Target, a DUF2325 domain-containing protein from Flexistipes (possibly a single domain of it): MNVYILGGLKRLEKEYKKVGRKHGCKTRVLNTHCTNCNKCLKDSDAVIFMVDNASHKMVQSAKQTCKKNNIPMIFTDKASVNSLDSLISCMASRKNNPAACSI

Starting antibody Fv: VH: EVKLEESGGGLVQPGRSMKLSCVASGFTFSDVSMNWVRQSPEKGLEWIAQIDREFDSHETYYSDSVKGRFTISRDDSKSSVYLQMKNLRSEDMGIYYCTWTENNALNWGQGTSVTVSS VL: DVVMTQTPLSLPVSLGDQASISCRSSQSLDVFGRYNGLHWYLQKPGQSPKLLIHRASNRASGVPDRFSGSGSGTDFTLKISRVEAEDLGVYFCSQSKDDSPTFGGGTKLELK

Predicted complex (target, then binder):
């Protein structure tokens, strides 16, 4: 199960990955420019947007890829490890609507 | 045309080491995750190891049956993936397939045979 | 680990028959409302496995439309509407939901 985090804090990347593994997820942080974000995201199971830390251009490009490929999009204004933990737990409990876990 | 060509299999004694290689062509190798899967009459198809694409930092994953004995690696400049197998046992015998991940599923090579015999 | 159980183990058919192969997982394969981790492969005699269906119901490139996949939760089905000689071989289902992918034991599709 592959979950991408857009706009996370680089200093927390190891902690984000630990939280992901706790929930059986491969969490991957997209902190830098991806020349072809469509190729990077198209096989994702979900994308979490930490909107306060993400560039507007990167967010819009990722949103279009998610819409095209029917990938669930979860938005949050938080970037803490504890908020990510709660967010993934919520997503796992909401089978057909993980986007409802947006904060 | 997509091709995966495994090599390095053969006969090996128990407790010895062997290194498998796989050369890929026909797709952008650095964009995909690579795996090794083995097939034996006793256990059927069994996933062994995965190494992630460059974008995902080449993270590695192993089945519990081989963890600590096998090492997966890749060289994107040579479009190659490797499996270093140490301390081989009779239960490691089988056909080893190189695979690449697309749409969460596997695309398979032709396989290389590993025989572990005294 | 997720155990994948296939039935039947052997499926004798005549050419032109419908065929149905079942795959059951020990845990739900639901991933955020989708089944992106359920796949089907065909291994013809003397060959390596080839992808038929990915993500439960999507045919791989070059796979005829007589093949279809369906199912949800823990129960999945591969159907062949009209069996042809090139369809003979062993069919495998697999899961890639978690970090340890697993495969079914196989279903041999063979002539009566």
């Amino acid at each position: 199960m592959n979950v991408y985090i857009l706009g996370g804090l680089k200093r927390l990347e190891k902690e984000y990955k630990k939280v992901g593994r706790k929930h059986g997820c491969k969490t991957r942080v997209l902190n830098t420019h991806c020349t072809n974000c469509n190729k990077c995201l198209k096989d994702s199971d979900a994308v979490i947007f930490m909107v306060d830390n993400a560039s507007h251009k990167m967010v819009q490009s990722a949103k279009q890829t998610c819409k095209k490929n029917n990938i669930p999009m979860i938005f949050t204004d938080k970037a803490s490890v504890n908020s990510l933990d709660s967010l993934i737990s919520c997503m796992a409990s909401r089978k057909n609507n993980p986007a409802a876990c947006s904060i | 045309e997509v091709k995966l060509e495994e090599s390095g299999g053969g006969l090996v004694q128990p407790g010895r080491s062997m290194k498998l290689s796989c050369v890929a062509s026909g797709f952008t190798f650095s964009d995909v995750s690579m795996n090794w899967v083995r097939q034996s009459p006793e256990k059927g198809l069994e996933w062994i190891a995965q190494i992630d694409r460059e974008f995902d930092s080449h993270e590695t994953y192993y089945s519990d049956s081989v963890k600590g004995r096998f090492t997966i690696s890749r060289d994107d400049s040579k479009s190659s993936v490797y499996l270093q197998m140490k301390n081989l046992r009779s239960e490691d015998m089988g056909i080893y397939y190189c695979t690449w991940t697309e749409n969460n599923a596997l695309n398979w090579g032709q396989g290389t045979s590993v025989t572990v015999s005294s | 680990d997720v155990v994948m159980t296939q039935t039947p183990l052997s499926l004798p058919v005549s050419l032109g028959d419908q065929a149905s192969i079942s795959c059951r997982s020990s845990q739900s394969l639901d991933v955020f409302g989708r089944y992106n981790g359920l796949h089907w492969y065909l291994q013809k005699p003397g060959q390596s496995p080839k992808l038929l269906i990915h993500r439960a119901s999507n045919r791989a490139s070059g796979v005829p439309d007589r093949f279809s996949g369906s199912g949800s939760g823990t129960d999945f089905t591969l159907k062949i509407s009209r069996v042809e000689a090139e369809d003979l071989g062993v069919y495998f289902c697999s899961q890639s939901k978690d970090d340890s992918p697993t495969f079914g034991g196989g279903t041999k599709l063979e002539l009566k």

Residues were numbered sequentially along each chain, with H: marking the heavy chain, L: the light chain and no prefix the target. Nothing here was synthesized or tested, and every structure and binding effect was a prediction.

The starting site spanned strands, loops and helices. CDR-H2 met a basic stretch of strand, where H:Gln50 hydrogen-bonded to Lys26 and H:Asp52 and H:Asp56 formed salt bridges with Arg28. CDR-L1 covered Met1, the loop around Asp45 and a nonpolar patch including Ala46 and Met91, while CDR-L3 reached Met1 and Lys26. Each mutant was made from the best design so far, the working design, and compared with it.

The L:G33P/R34D form of the binder was predicted to grip the target far less tightly. L:Gly33 had made a backbone hydrogen bond with Lys95, and L:Arg34 had bonded to the backbone of Asp45 and Asn70. The mutant had no reliable pose. Proline restricts a loop and lacks an amide hydrogen, and aspartate cannot donate to carbonyls, so either swap could have been responsible.

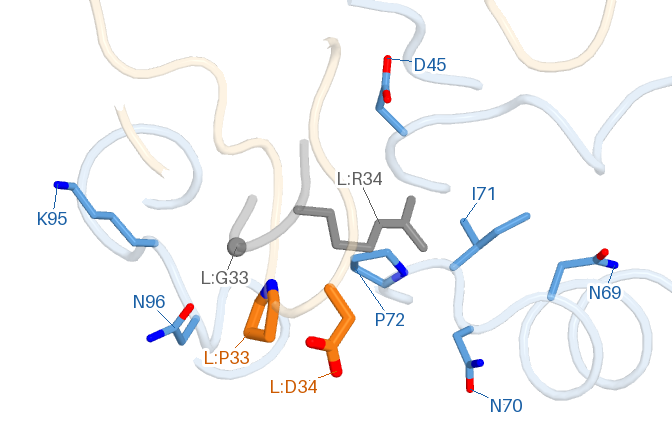
L:G33P/R34D overlaid on the earlier pose near Asp45, Asn70 and Lys95, with old side chains gray, new ones orange and target residues blue. Only one of the repeated predictions is pictured each time, with dashes for its possible hydrogen bonds; a bond that most other predictions lack is treated as absent in the text.

Carrying H:Q50K/L:D30Q, the binder was predicted to bind worse than the working design. The hydrogen bond from H:Gln50 to Lys26 gave way to two positive charges close together, a likely cost. L:Asp30 had rested against Lys95, whereas glutamine only grazed Lys95 and Asn96. New salt bridges elsewhere, including H:Arg53 to Asp43, apparently did not compensate.

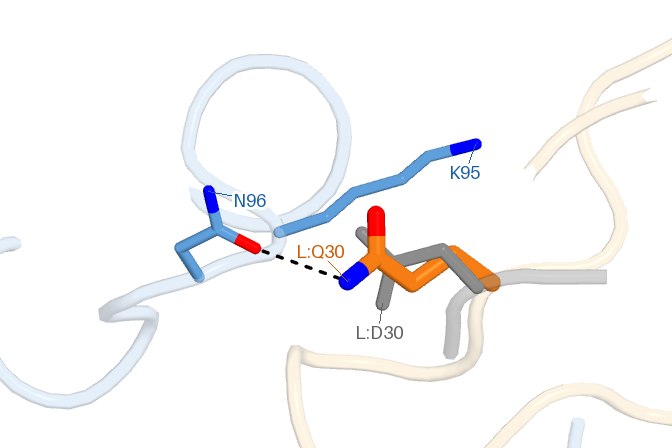
L:D30Q beside Lys95 and Asn96.

After H:F55Y/N103Q, modelled binding was greatly reduced. H:Phe55 had lain against Leu30, Cys34 and Cys40, while H:Asn103 only brushed Lys42 and Asp43. A hydroxyl may have suited that nonpolar patch poorly, but without a dependable pose the cause stayed open.

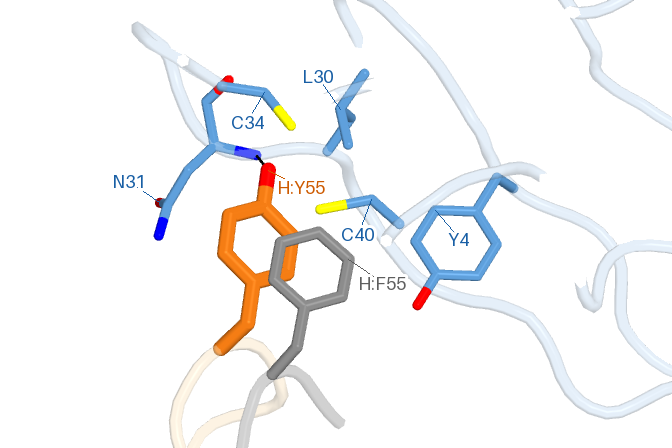
H:F55Y with Tyr4, Leu30, Cys34 and Cys40.

Computed against the working design, H:D31P/L:R34E was strongly negative for binding. Proline could not replace the salt bridge from H:Asp31 to Lys39, nor glutamate the arginine's hydrogen bonds to the target backbone. No trustworthy pose emerged to separate the two effects.

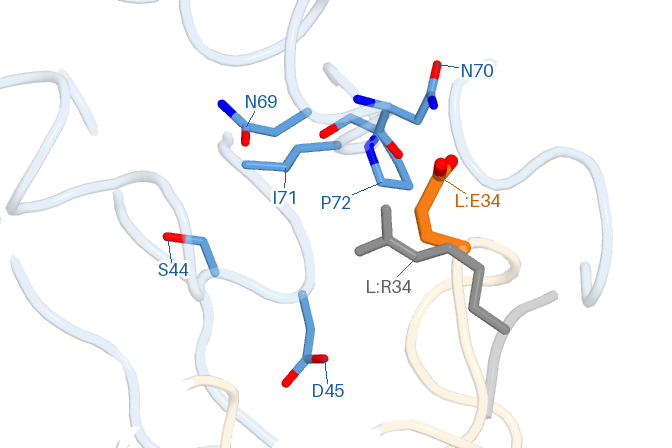
L:R34E superposed on the earlier pose near Asp45, Asn70 and Pro72.

With L:D98F/D99Y, predicted affinity improved greatly. L:Asp98 had made no lasting contact, and L:Asp99 had touched only Lys26. Now L:Phe98 lay on Gly24, while L:Tyr99 spread across Arg21, Gly24, Cys25 and Lys26 and formed a backbone hydrogen bond with Gly24. Glycine leaves the main chain exposed, which probably suited broad, flat rings. H:Thr60 and H:Tyr61 also engaged Arg21, and H:Asp52 gained a salt bridge to Lys26. This mutant became the working design.

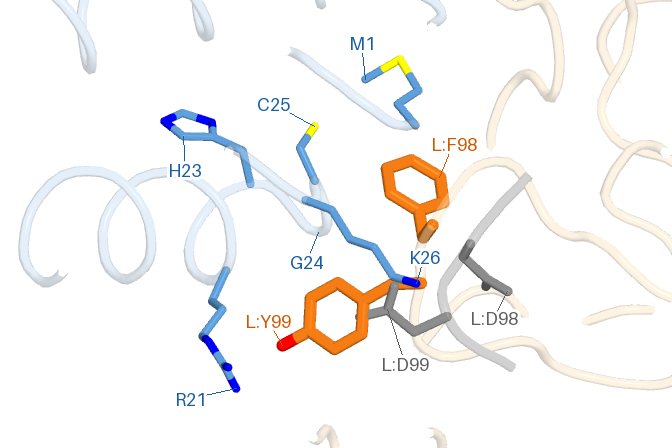
L:D98F/D99Y along Arg21, Gly24, Cys25 and Lys26.

For the H:D56T/L:R34D mutant, predicted affinity fell sharply. H:Asp56 had bonded to Tyr4 and paired with Arg28. In the working design, L:Arg34 bonded to the backbone of Ser44, Asn69 and Asn70 and leaned on Ile71 and Pro72. The mutant could not be placed with confidence, plausibly because it lost a charge pair on one side and a hydrogen-bond donor on the other.

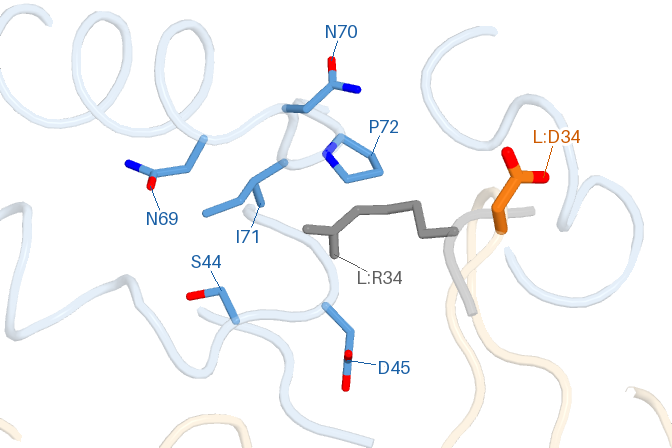
L:R34D near Ser44, Asn69, Asn70 and Pro72.

The H:N104H/L:R34Q/L:P101H form was predicted to grip the target more tightly. H:Asn104 had skimmed Asn2, and histidine skimmed Asp43 and Asp45 as well. L:Gln34 gave up the arginine's backbone bonds but stayed against Pro72, and neither residue at L:101 made steady contact. L:Phe98 extended onto Cys25. These contacts did not readily explain the gain, though they showed that arginine was dispensable at L:34. All three swaps were carried forward.

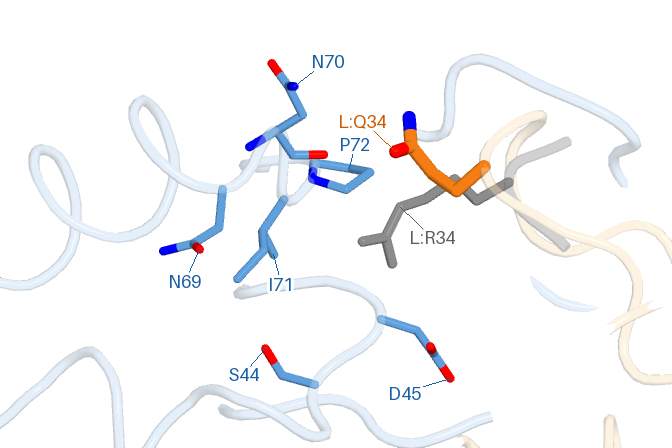
L:R34Q beside Asn70, Ile71 and Pro72.

Carrying L:K97R/Y99D, the binder was expected to bind far worse. At L:97, arginine still touched Met1 but traded the lysine's bonds with the Met1 and Ala92 backbones for one with the His23 backbone. L:Asp99 formed a salt bridge with Arg21 yet lost the tyrosine's hold on Gly24 through Lys26. H:Glu59, H:Thr60 and H:Tyr61 all let go of Arg21. Covering this surface seemed to matter more than matching its charge.

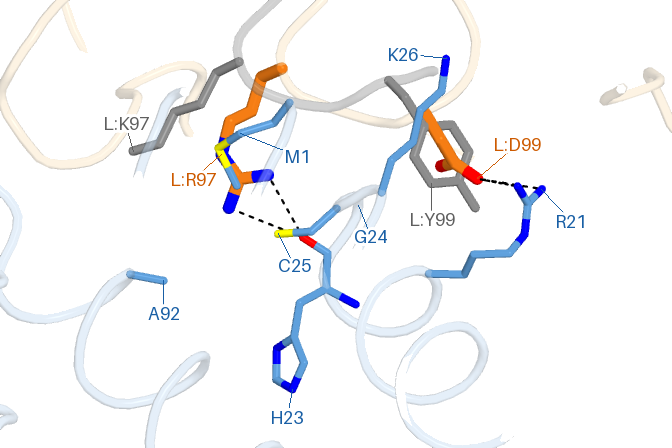
L:K97R/Y99D with Met1, Arg21, His23, Gly24 and Lys26.

Predicted binding after H:D52E/L:F32H/L:F98I was much reduced. H:Glu52 preserved the salt bridges to Lys26 and Arg28. L:His32 bonded to the Asp45 backbone but lost the phenylalanine's contacts with Ala46, Pro72 and Met91, and L:Ile98 kept Gly24 while losing Cys25. The thinner nonpolar contact on the light chain was the likelier cause.

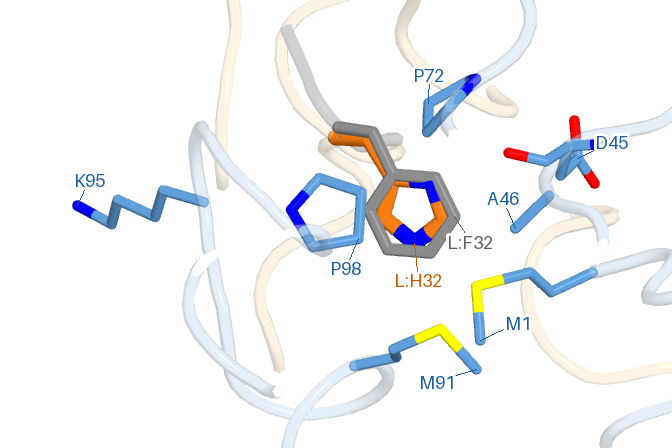
L:F32H among Met1, Asp45, Ala46, Pro72 and Met91.

The computed outcome of H:E59D/L:F32I/L:Y99D was strongly negative for binding. The swaps shortened H:Glu59, which had paired with Lys17 and Arg21, and removed the rings from the Met91 patch and the Gly24 loop. No credible pose remained. Aspartate at L:99 had again accompanied a large loss, though again not alone.

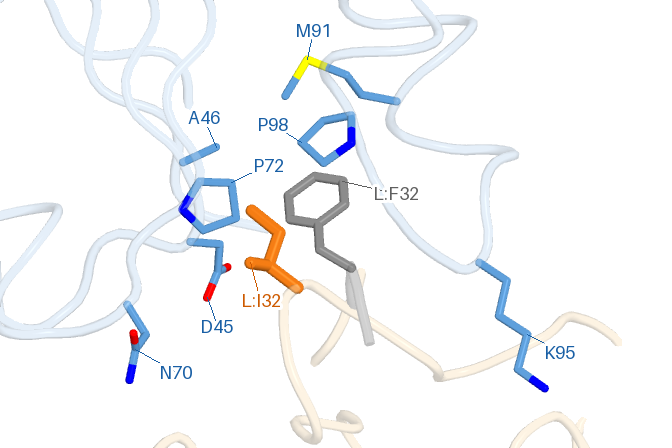
L:F32I overlaid on the earlier pose near Ala46, Pro72 and Met91.

With H:D52G/L:F32Y, predicted affinity was diminished. Glycine gave up the salt bridges to Lys26 and Arg28, and neighbouring H:Arg53 and H:Asp56 lost hydrogen bonds to the Cys40 backbone and Tyr4, respectively. L:Tyr32 kept the phenylalanine's contacts except for Pro72. The loosened CDR-H2 network therefore looked like the main cost.

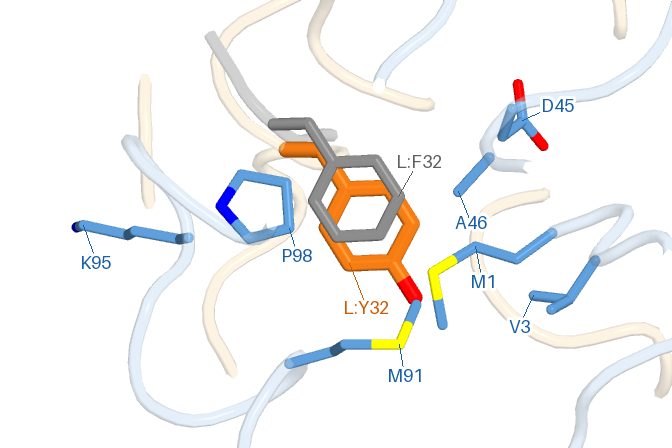
L:F32Y with Met1, Asp45, Ala46, Met91 and Pro98.

For the H:E59L/L:F32I mutant, modelled affinity stayed about level. H:Leu59 rested on Lys17 in place of salt bridges to Lys17 and Arg21. L:Ile32 lost Met1 but still covered Asp45, Ala46, Pro72, Met91 and Pro98, and L:Lys97 picked up contacts with Ala92 and Ser93. This suggested that L:32 needed nonpolar bulk more than a ring, and that the charge at H:59 was optional. The working design was unchanged.

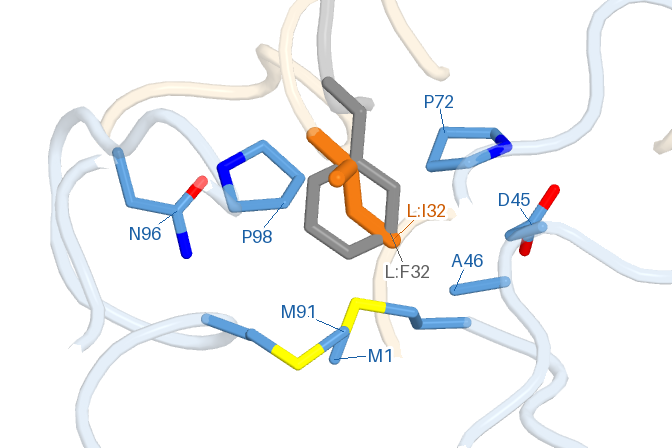
L:F32I against Asp45, Ala46, Pro72, Met91 and Pro98.

The H:D52W/L:Y99M form was predicted to grip the target far less tightly. L:Met99 reproduced the tyrosine's contacts, including the backbone bond with Gly24. H:Trp52 lay against Lys26 but could form no salt bridges, and H:Gln50 lost its own bond to that lysine. H:Asp56 paired with Lys26 instead. The pattern pointed toward the bulky, uncharged residue at H:52, without clearing methionine.

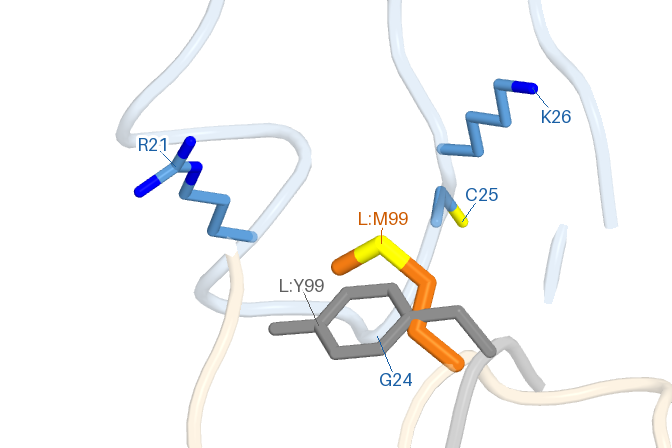
L:Y99M along Arg21, Gly24, Cys25 and Lys26.

Carrying L:V31T/Y35H, the binder was predicted to bind better. L:Val31 had touched Asp45 in the working design, and threonine reached Met1 too. L:Tyr35 had bonded to Asp45, whereas histidine made no persistent contact. The loop seemed to resettle: L:Phe32 exchanged Pro98 for Ile74, L:Gln34 bonded to the Asn70 backbone, and L:Gly33 released Lys95. That new seating may have outweighed the lost bonds, and both swaps were kept.

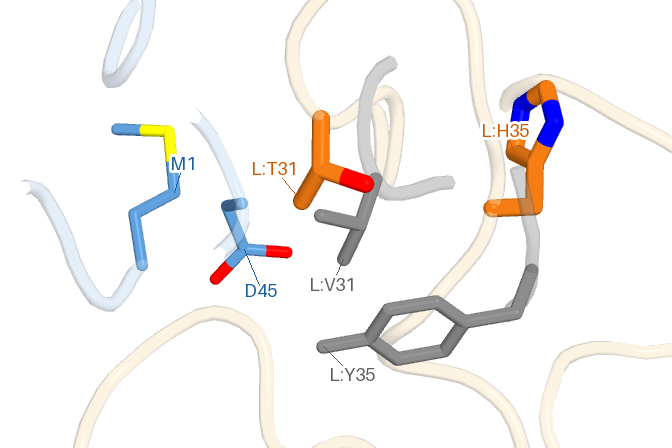
L:V31T/Y35H beside Met1 and Asp45.

After H:H104N/L:T31V/L:Y99F, predicted binding was reduced. H:His104 by now lay against Asp43 and bonded to its backbone, while asparagine made only glancing contact. L:Val31 lost Met1, and the hydrogen bonds from L:Gln34 to Asn70 and L:Asn36 to Asp45 disappeared. L:Phe99 matched the tyrosine's contacts, so the two reversions were the more probable cause.

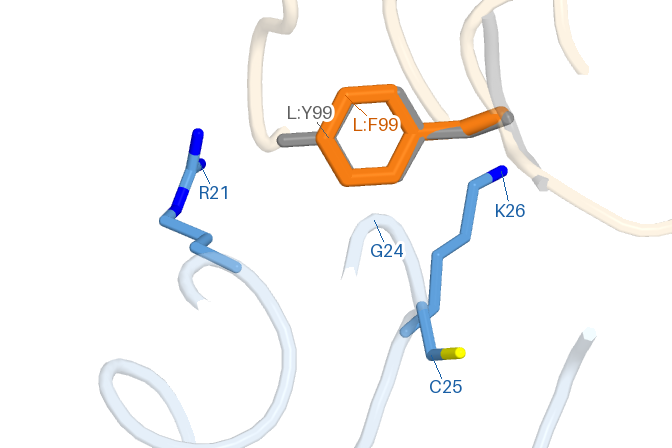
L:Y99F along Gly24, Cys25 and Lys26.

Computed against the working design, L:Q34R/K97Y was negative for binding. Arginine bonded to the backbone of Ser44, Asn69 and Asn70, where glutamine had bonded only to Asn70. L:Tyr97 kept the backbone bond with Met1 but lost the lysine's bond to the Met91 backbone. Nearby, L:Thr31 lost Met1, L:Phe32 lost Ile74 and L:Asn36 lost Asp45. Extra bonds at one position apparently did not offset a shifted CDR-L1.

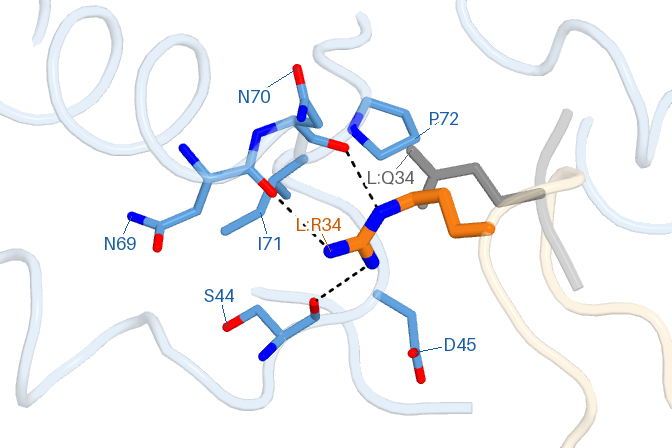
L:Q34R with Ser44, Asn69, Asn70, Ile71 and Pro72.

With H:D56S/L:Q34E, predicted affinity was greatly diminished. Serine held Arg28 through a hydrogen bond rather than a salt bridge and lost Tyr4. L:Glu34 left Asn70 and Pro72 and found no stable partner, consistent with an acid being poorly suited to backbone carbonyls. H:Arg53 gained a salt bridge to Asp43 but also came close to the like-charged Lys42.

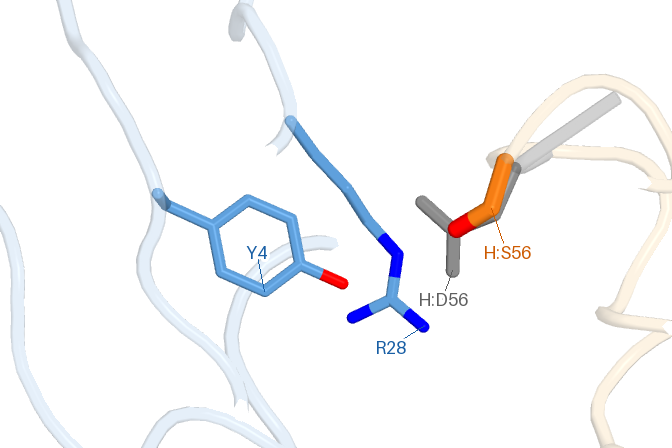
H:D56S beside Tyr4 and Arg28.

The best design overall was the one reached with L:V31T/Y35H, carrying H:N104H and L:V31T/R34Q/Y35H/D98F/D99Y/P101H in all. It was predicted to bind far better than the start, and its interface was modelled with confidence.

Final Fv: VH: EVKLEESGGGLVQPGRSMKLSCVASGFTFSDVSMNWVRQSPEKGLEWIAQIDREFDSHETYYSDSVKGRFTISRDDSKSSVYLQMKNLRSEDMGIYYCTWTENHALNWGQGTSVTVSS VL: DVVMTQTPLSLPVSLGDQASISCRSSQSLDTFGQHNGLHWYLQKPGQSPKLLIHRASNRASGVPDRFSGSGSGTDFTLKISRVEAEDLGVYFCSQSKFYSHTFGGGTKLELK

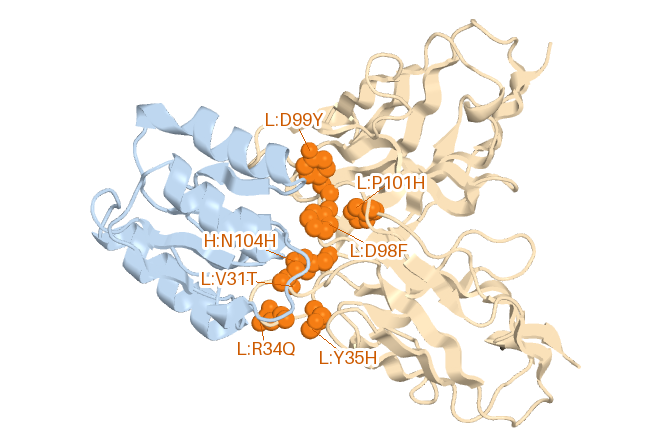
The final complex, with the target pale blue, the binder pale orange and side chains that differ from the start as orange spheres.

Because swaps always came in groups, preferences at single positions remained inferences. On the heavy chain, the predictions favored aspartates at H:52 and H:56 facing Lys26 and Arg28, with neutral H:Gln50 alongside. H:Arg53 bonded to Tyr4 and the Lys39 and Cys40 backbone, H:Phe55 covered Leu30 and Cys40, H:Asp31 paired with Lys39, and histidine at H:104 reached Asp43.

On the light chain, they favored large, uncharged side chains at L:98 and L:99 over Gly24, Cys25 and Lys26, best represented by the phenylalanine and tyrosine pair. L:32 called for nonpolar bulk against Ala46, Pro72, Ile74 and Met91, with phenylalanine retained and isoleucine apparently tolerated. Around it, the preferred residues were threonine at L:31, a hydrogen-bond donor such as glutamine at L:34, asparagine at L:36 facing Asp45, and lysine at L:97 beside Met1 and Met91.

The predictions argued against acids at L:34 or L:99, a positive charge at H:50, removal of the charge at H:52 or H:56, and histidine at L:32. More tentatively, they disfavored proline at L:33 or H:31 and tyrosine at H:55.